Sequence edits to a minibinder against Sphingomonadales TonB

The binding site on the energy transducer TonB from Sphingomonadales combines an exposed β-strand with aromatic, aliphatic and positively charged side chains. A binder must offset the water it displaces from these polar and nonpolar groups alike. The starting design, a 69-residue minibinder, lays its second strand along the target's strand. All structures and outcomes here are model predictions, and none comes from experiment.

Target: MILTSLFAAATLTVPTKLHCGRPPAPPNGAQWFTYKDYPKAARKAKMHGRIGYALHLSDEGCPTKCEIVSTSGYPLLDIETCKLLMRRARYSPALDAEGKPIASVVSLAITWALQ

Starting design: DDEGLELFRFPLEDPDGRPVEYIVVIDFSKPDPEEAFRRFVEERSRSDPLVRRNPERMLERFREFLRRR

In silico complex, binder last:
Amino acid sequence: MILTSLFAAATLTVPTKLHCGRPPAPPNGAQWFTYKDYPKAARKAKMHGRIGYALHLSDEGCPTKCEIVSTSGYPLLDIETCKLLMRRARYSPALDAEGKPIASVVSLAITWALQ
Amino acid sequence: DDEGLELFRFPLEDPDGRPVEYIVVIDFSKPDPEEAFRRFVEERSRSDPLVRRNPERMLERFREFLRRR
């Protein structure tokens, strides 16, 4: 059974399709990163900073593009952040006024810091 | 060297009210993690206005994080 608003015999269907091969997760930033994701070279060099990003999402809530809109000043942190987001981020689809899924963009910032 | 590392997450807002997630790697292999975090907050307050707005709230959240470990 697939998510569709089509005219299939006037039958309403409940969406059962797995989004991007897995169930959608709640939208929060806390779930995408672990302490192991801070690159060892960056930790040894004490690199830290704030990355602003724009994450484009499909109508299934899956990443399609990640853009750095504000650099941390370290390409290693910028690139790794977008790489991890592209692999791990899963959102509930944005909906239009009629409740249909649409593509969207999430704009957020994250600060990596070392204690 | 990765032993004892954990993430502490603290949500902040920029001046426009947009969410910013502050993620700090905490090294629990060292003694006295609360004192180490207090020094971290003091140092970051000098350079980061988002931390400077309410450093005591970061410390309170970290104490709660320690209690729940």

Each trial edits the incumbent, the best design so far, and is compared with it. Edited positions always belong to the binder.

Trial 1. L7N+R9A alters the first strand, where Leu7 rests against target Thr34 and Tyr35, and Arg9 hydrogen-bonds to the backbone of target Ala30 and Phe33. Relative to the incumbent, the variant is predicted to bind worse, and it is dropped. No reliable pose emerges. Polar asparagine may suit the tyrosine ring poorly, but this trial cannot separate the edits.

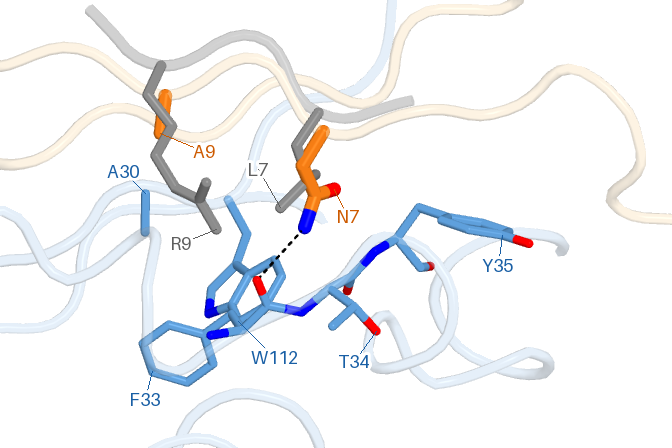
L7N+R9A near target Ala30, Phe33, Thr34 and Tyr35, with old side chains gray, new ones orange and target residues blue. In every panel, a dashed line is a polar contact in that particular model; only those that persist from model to model count as bonds in the text.

Trial 2. Y22L+F40S replaces two aromatics: Tyr22 contacts target Thr111 and Ala113, and Phe40 covers target Ala113, Leu114 and Gln115. The pair hinders predicted binding and is discarded. Its placement is uncertain, and the loss of nonpolar surface at either position could be responsible.

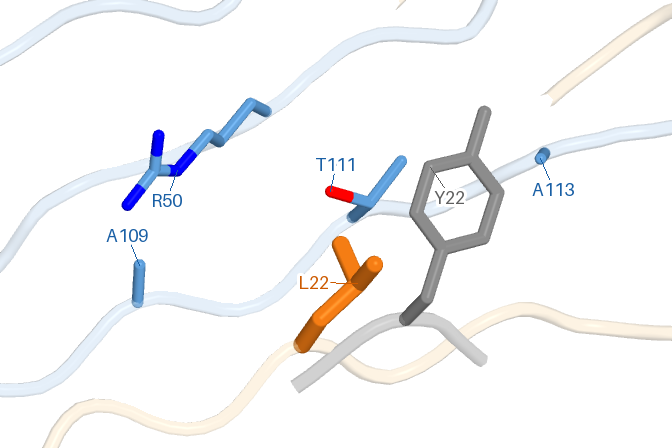
Y22L beside target Arg50, Ala109, Thr111 and Ala113.

Trial 3. E21L+V24G edits the pairing strand. Glu21 forms backbone hydrogen bonds with target Ala109 and Thr111, while Val24 touches target Ala113 and Gln115. The modelled variant engages the target less strongly than the incumbent, which stays. There is no dependable pose to inspect, although flexible glycine generally weakens strands.

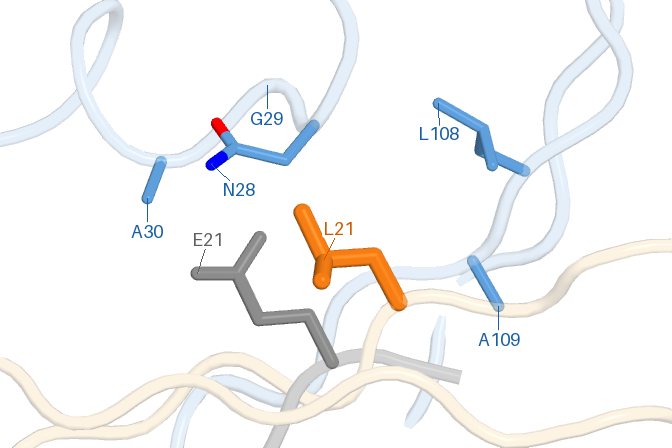
E21L near target Asn28, Gly29, Ala30 and Ala109.

Trial 4. P33V+F40M changes the first helix, where Pro33 makes a backbone hydrogen bond to target Gln115 and Phe40 lies over target Ala113 to Gln115. The calculations indicate that the pair disfavors complex formation, so it is set aside. The binding geometry is unresolved. Both variants lacking Phe40 fare worse, which hints that its ring matters, but each carries a second edit.

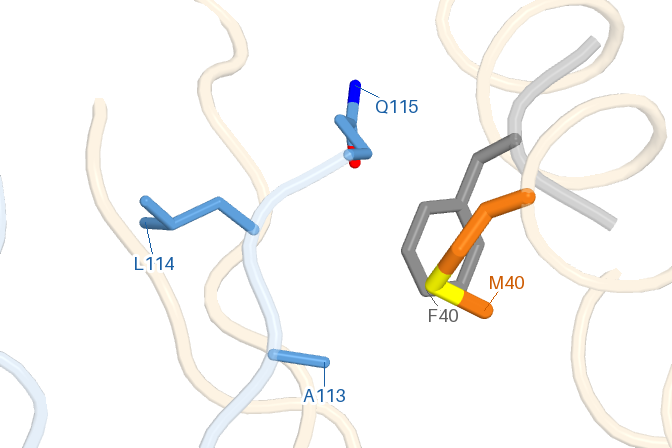
F40M beside target Ala113, Leu114 and Gln115.

Trial 5. L7I+P19K replaces Leu7, next to target Thr34 and Tyr35, and Pro19, which only grazes target Leu108 and Ala109. Predicted binding is about the same, and the incumbent stands. Ile7 preserves the leucine's contacts. Lys19 meets Leu108 and adds a backbone hydrogen bond with Ala109, without evident net benefit.

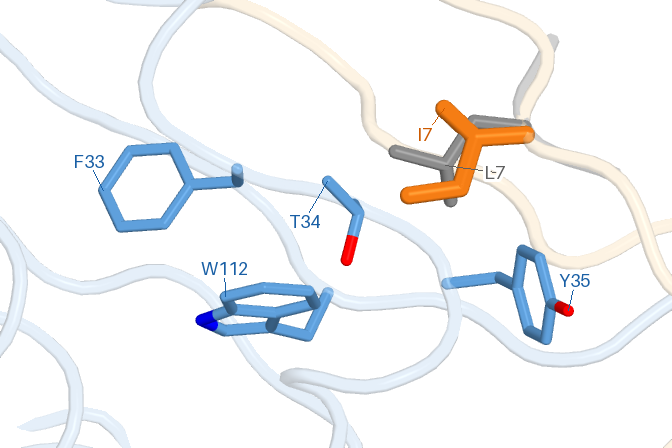
L7I beside target Phe33, Thr34, Tyr35 and Trp112.

Trial 6. I26V shortens a side chain that touches target Gln115. The edit is essentially binding-neutral in the model and is not adopted. Valine still reaches Gln115, so the extra carbon of isoleucine appears dispensable.

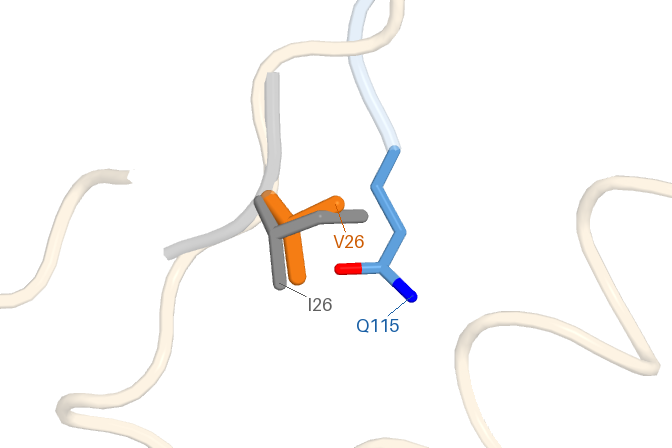
I26V beside target Gln115.

Trial 7. I23L alters a residue that sits against target Phe33, Ile110 and Trp112 and pairs through its backbone with target Thr111 and Ala113. The variant is predicted to engage the target more strongly and becomes the incumbent. Leu23 keeps the same partners, while binder Arg9 loses its hydrogen bond to target Ala30. The contacts do not explain the gain; leucine's branching may simply fit this hydrophobic patch better.

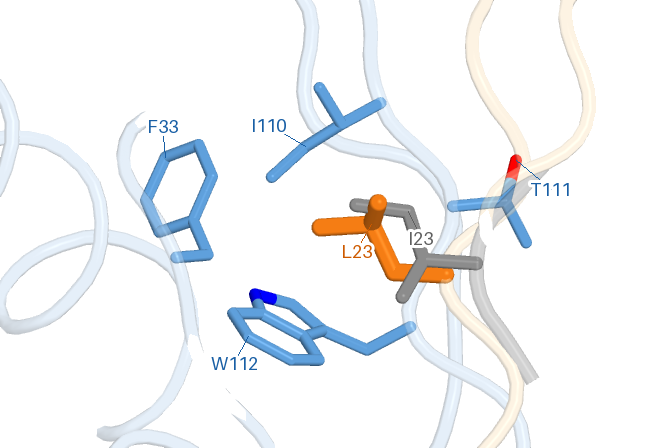
I23L against target Phe33, Ile110 and Trp112.

Trial 8. V20A trims a residue in contact with target Arg50 and Ala109. The calculations show little effect on complex formation, and Val20 stays. Alanine retains only Ala109, suggesting that the Arg50 contact contributes little. A backbone hydrogen bond to target Gln115 also shifts from binder Pro33 to Asp27.

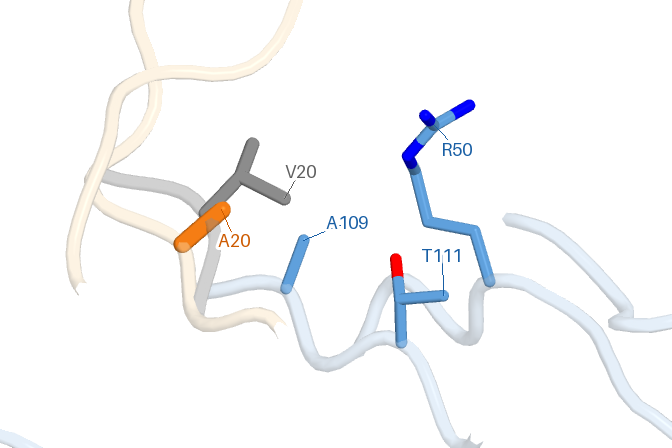
V20A near target Arg50, Ala109 and Thr111.

Trial 9. E21D+L23P changes two residues whose backbones pair with target Ala109, Thr111 and Ala113; Leu23 also fills the hydrophobic patch. The variant is expected to bind far worse and is dropped. No credible pose is found. Proline lacks the amide hydrogen needed for strand pairing, making it the likelier cause, though aspartate is also a poor strand former.

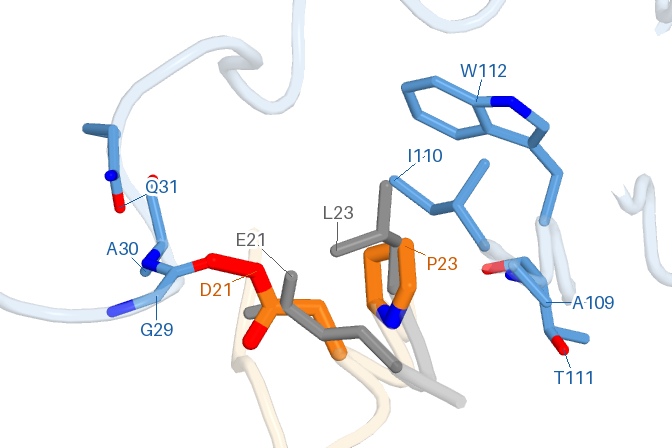
E21D+L23P near target Ala30 and the strand from Ala109 to Trp112.

Trial 10. E21L alone replaces the glutamate, whose contacts are backbone hydrogen bonds with target Ala109 and Thr111. It greatly helps predicted binding and is carried forward with I23L. Leu21 keeps those bonds and gains side-chain contact with target Ala30 and Phe33, and binder Arg9 regains its bond to Ala30. Leucine probably buries nonpolar surface that a carboxylate suits poorly. This points to V24G as the liability in trial 3, although that variant also lacked Leu23.

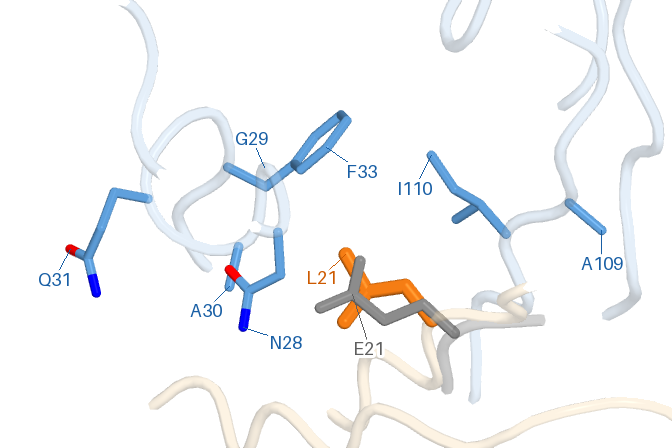
E21L beside target Ala30, Phe33, Ala109 and Ile110.

Trial 11. D2L replaces a loop aspartate that touches target Tyr35 and forms a salt bridge with target Arg43. The modelled variant engages the target less strongly and is discarded. Leucine still meets Tyr35 but cannot pair with the arginine, which likely accounts for the decline.

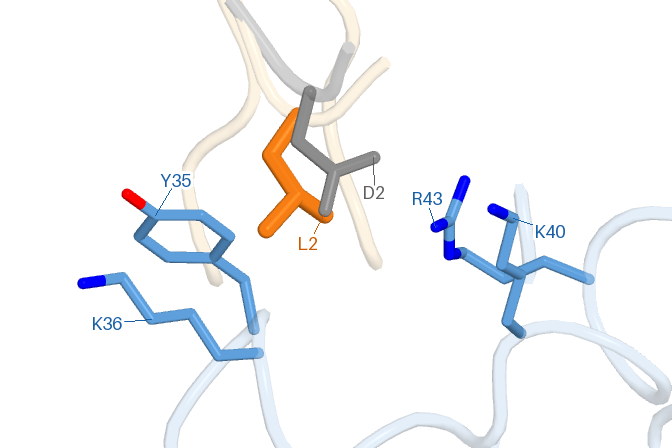
D2L near target Tyr35, Lys36, Lys40 and Arg43.

Trial 12. L5K puts a charge where leucine leans on target Tyr35. The calculations indicate a roughly neutral effect on complex formation, leaving the incumbent in place. Lysine maintains the contact, plausibly through its aliphatic stem. Elsewhere, the binder gains contacts with Tyr35 and loses some with target Gln115.

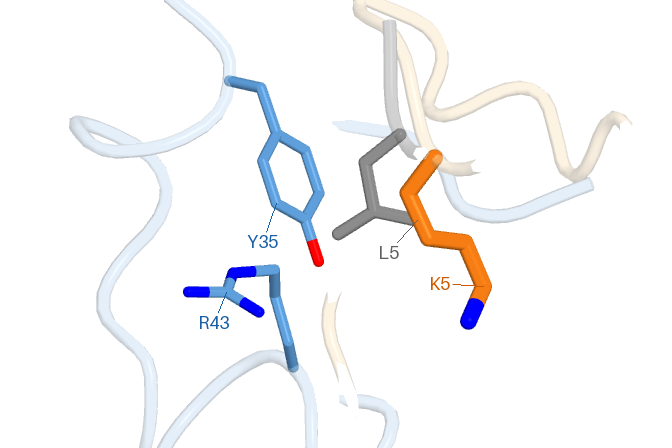
L5K near target Tyr35 and Arg43.

Trial 13. L23K+L50I changes Leu23, set against target Phe33, Ile110 and Trp112, and Leu50, which contacts target Arg50. Predicted binding is far worse, and neither edit is kept. The variant has no trustworthy pose. Burying a charge in the hydrophobic patch is the probable cost, although L50I is not tested separately.

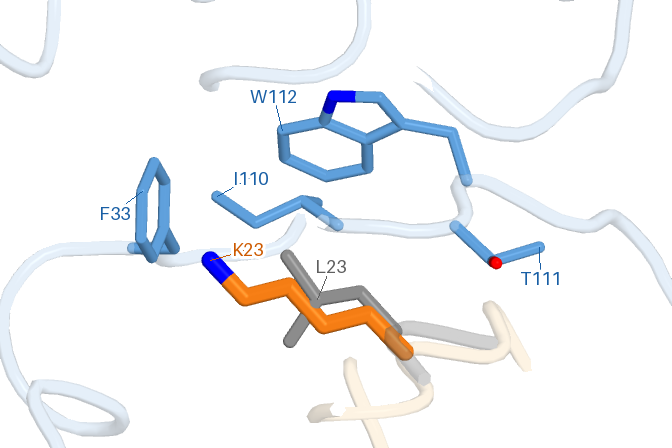
L23K, laid onto the incumbent's pose, beside target Phe33, Ile110 and Trp112.

Trial 14. P11V+P15E replaces two prolines: Pro11, in the first strand, just brushes target Asn28, and Pro15, in a loop, has no persistent target contact. The pair helps predicted binding and joins the incumbent. Neither new residue touches the target consistently, but binder Leu21 now reaches target Ile110 and binder Tyr22 hydrogen-bonds to target Arg50, while binder Val24 leaves target Gln115. The benefit may be indirect, through the shape of the binder's hairpin, and cannot be assigned to either edit.

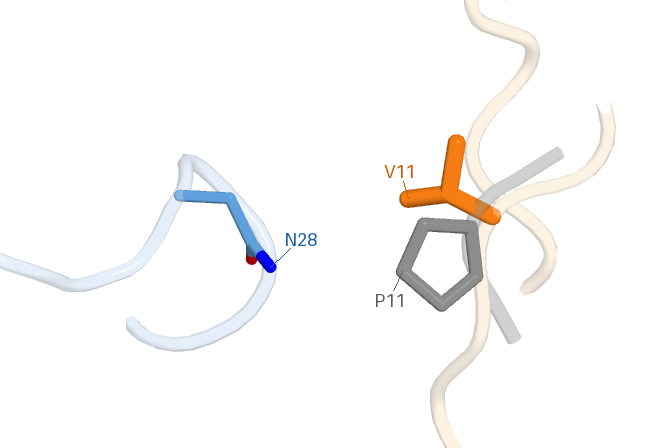
P11V near target Asn28.

Trial 15. V24I+I26V exchanges β-branched residues that contact target Ala113 and Gln115, respectively. The variant is predicted to engage the target about as strongly as the incumbent, which is retained. Both contacts persist, consistent with tolerance for small size changes here. New contacts, including binder Arg44 with target His48, bring no clear net gain.

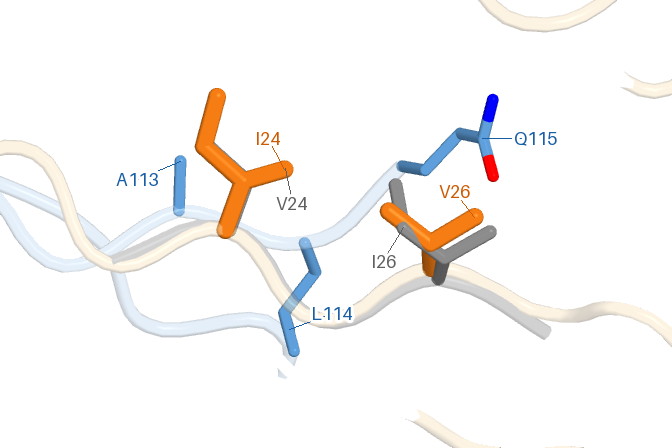
V24I+I26V beside target Ala113, Leu114 and Gln115.

Trial 16. D2F puts an aromatic ring in place of the aspartate that touches target Tyr35 and pairs with target Arg43. The calculations indicate that it disfavors complex formation, and Asp2 stays. Phenylalanine contacts target Tyr35 and Lys36 but forfeits the salt bridge. As with D2L, nonpolar contact seems unable to replace the charge pair.

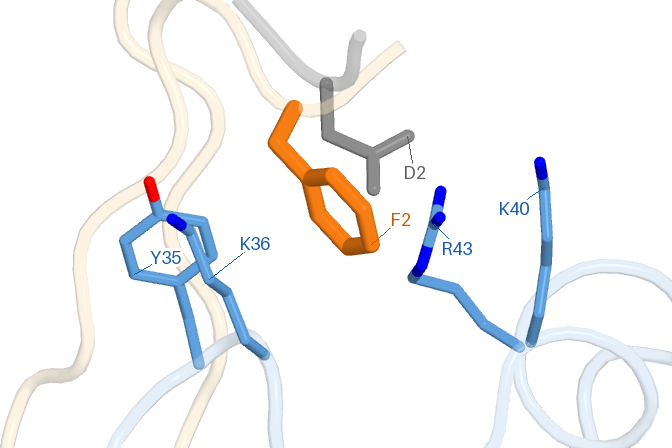
D2F near target Tyr35, Lys36, Lys40 and Arg43.

Trial 17. L23N substitutes a polar amide for the leucine against target Phe33, Ile110 and Trp112. The variant is predicted to bind far worse and is dropped. Asn23 keeps the backbone hydrogen bonds and the Trp112 contact but loses Phe33 and Ile110. Strand pairing therefore appears insufficient without a nonpolar side chain at this position.

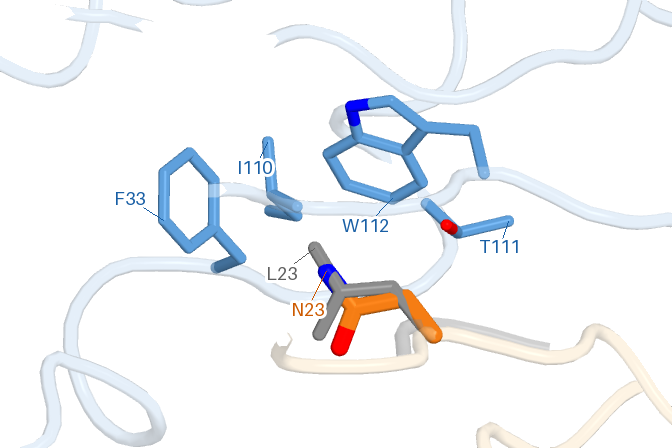
L23N beside target Phe33, Ile110, Thr111 and Trp112.

Trial 18. R9S shortens the arginine that touches target Ala30 and hydrogen-bonds to the backbone of target Ala30 and Phe33. The edit is about binding-neutral in the model and is not adopted. Serine loses those bonds and only skims Ala30, while binder Val11 and Val25 gain contacts with target Asn28 and Tyr35, respectively. Arg9 thus seems dispensable, which tentatively implicates L7N in trial 1.

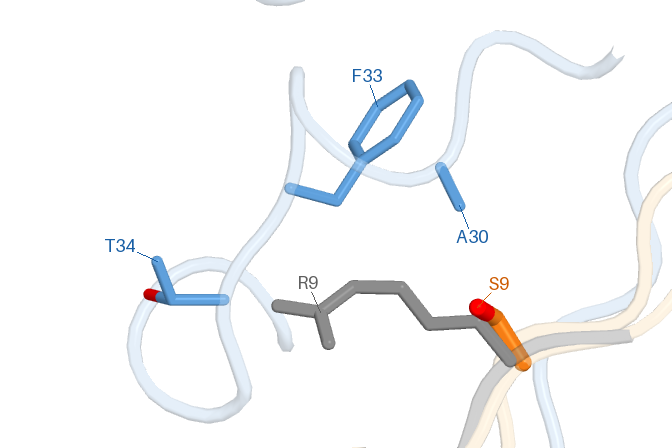
R9S near target Ala30, Phe33 and Thr34.

The best design carries P11V+P15E+E21L+I23L. It is predicted to bind far better than the starting design, and its interface is modelled with confidence.

Final design: DDEGLELFRFVLEDEDGRPVLYLVVIDFSKPDPEEAFRRFVEERSRSDPLVRRNPERMLERFREFLRRR

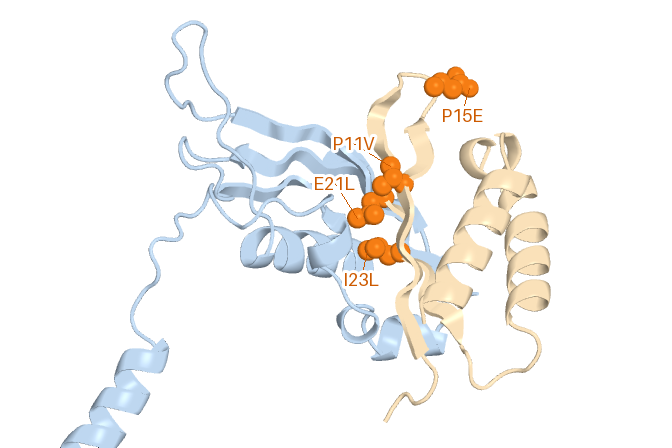
The final complex, with the target pale blue, the binder pale orange and side chains that differ from the start as orange spheres.

The predictions favor a binder whose positions 21, 23 and 25 pair through the backbone with the target strand from Ala109 to Gln115. They favor leucine at 21 and 23, together covering target Ala30, Phe33, Ile110 and Trp112, and an aspartate at binder position 2 opposite target Arg43. Less direct evidence supports an aliphatic residue at binder position 7, a β-branched residue at 24, Phe40 over the end of the target strand, and the combination of Val11 and Glu15. Binder positions 5, 9, 19, 20 and 26 tolerate the substitutions of trials 5, 6, 8, 12 and 18. The predictions argue against a polar residue at 23 or a hydrophobic replacement for Asp2 and, from paired edits only, against a charge or proline at 23 and glycine at 24.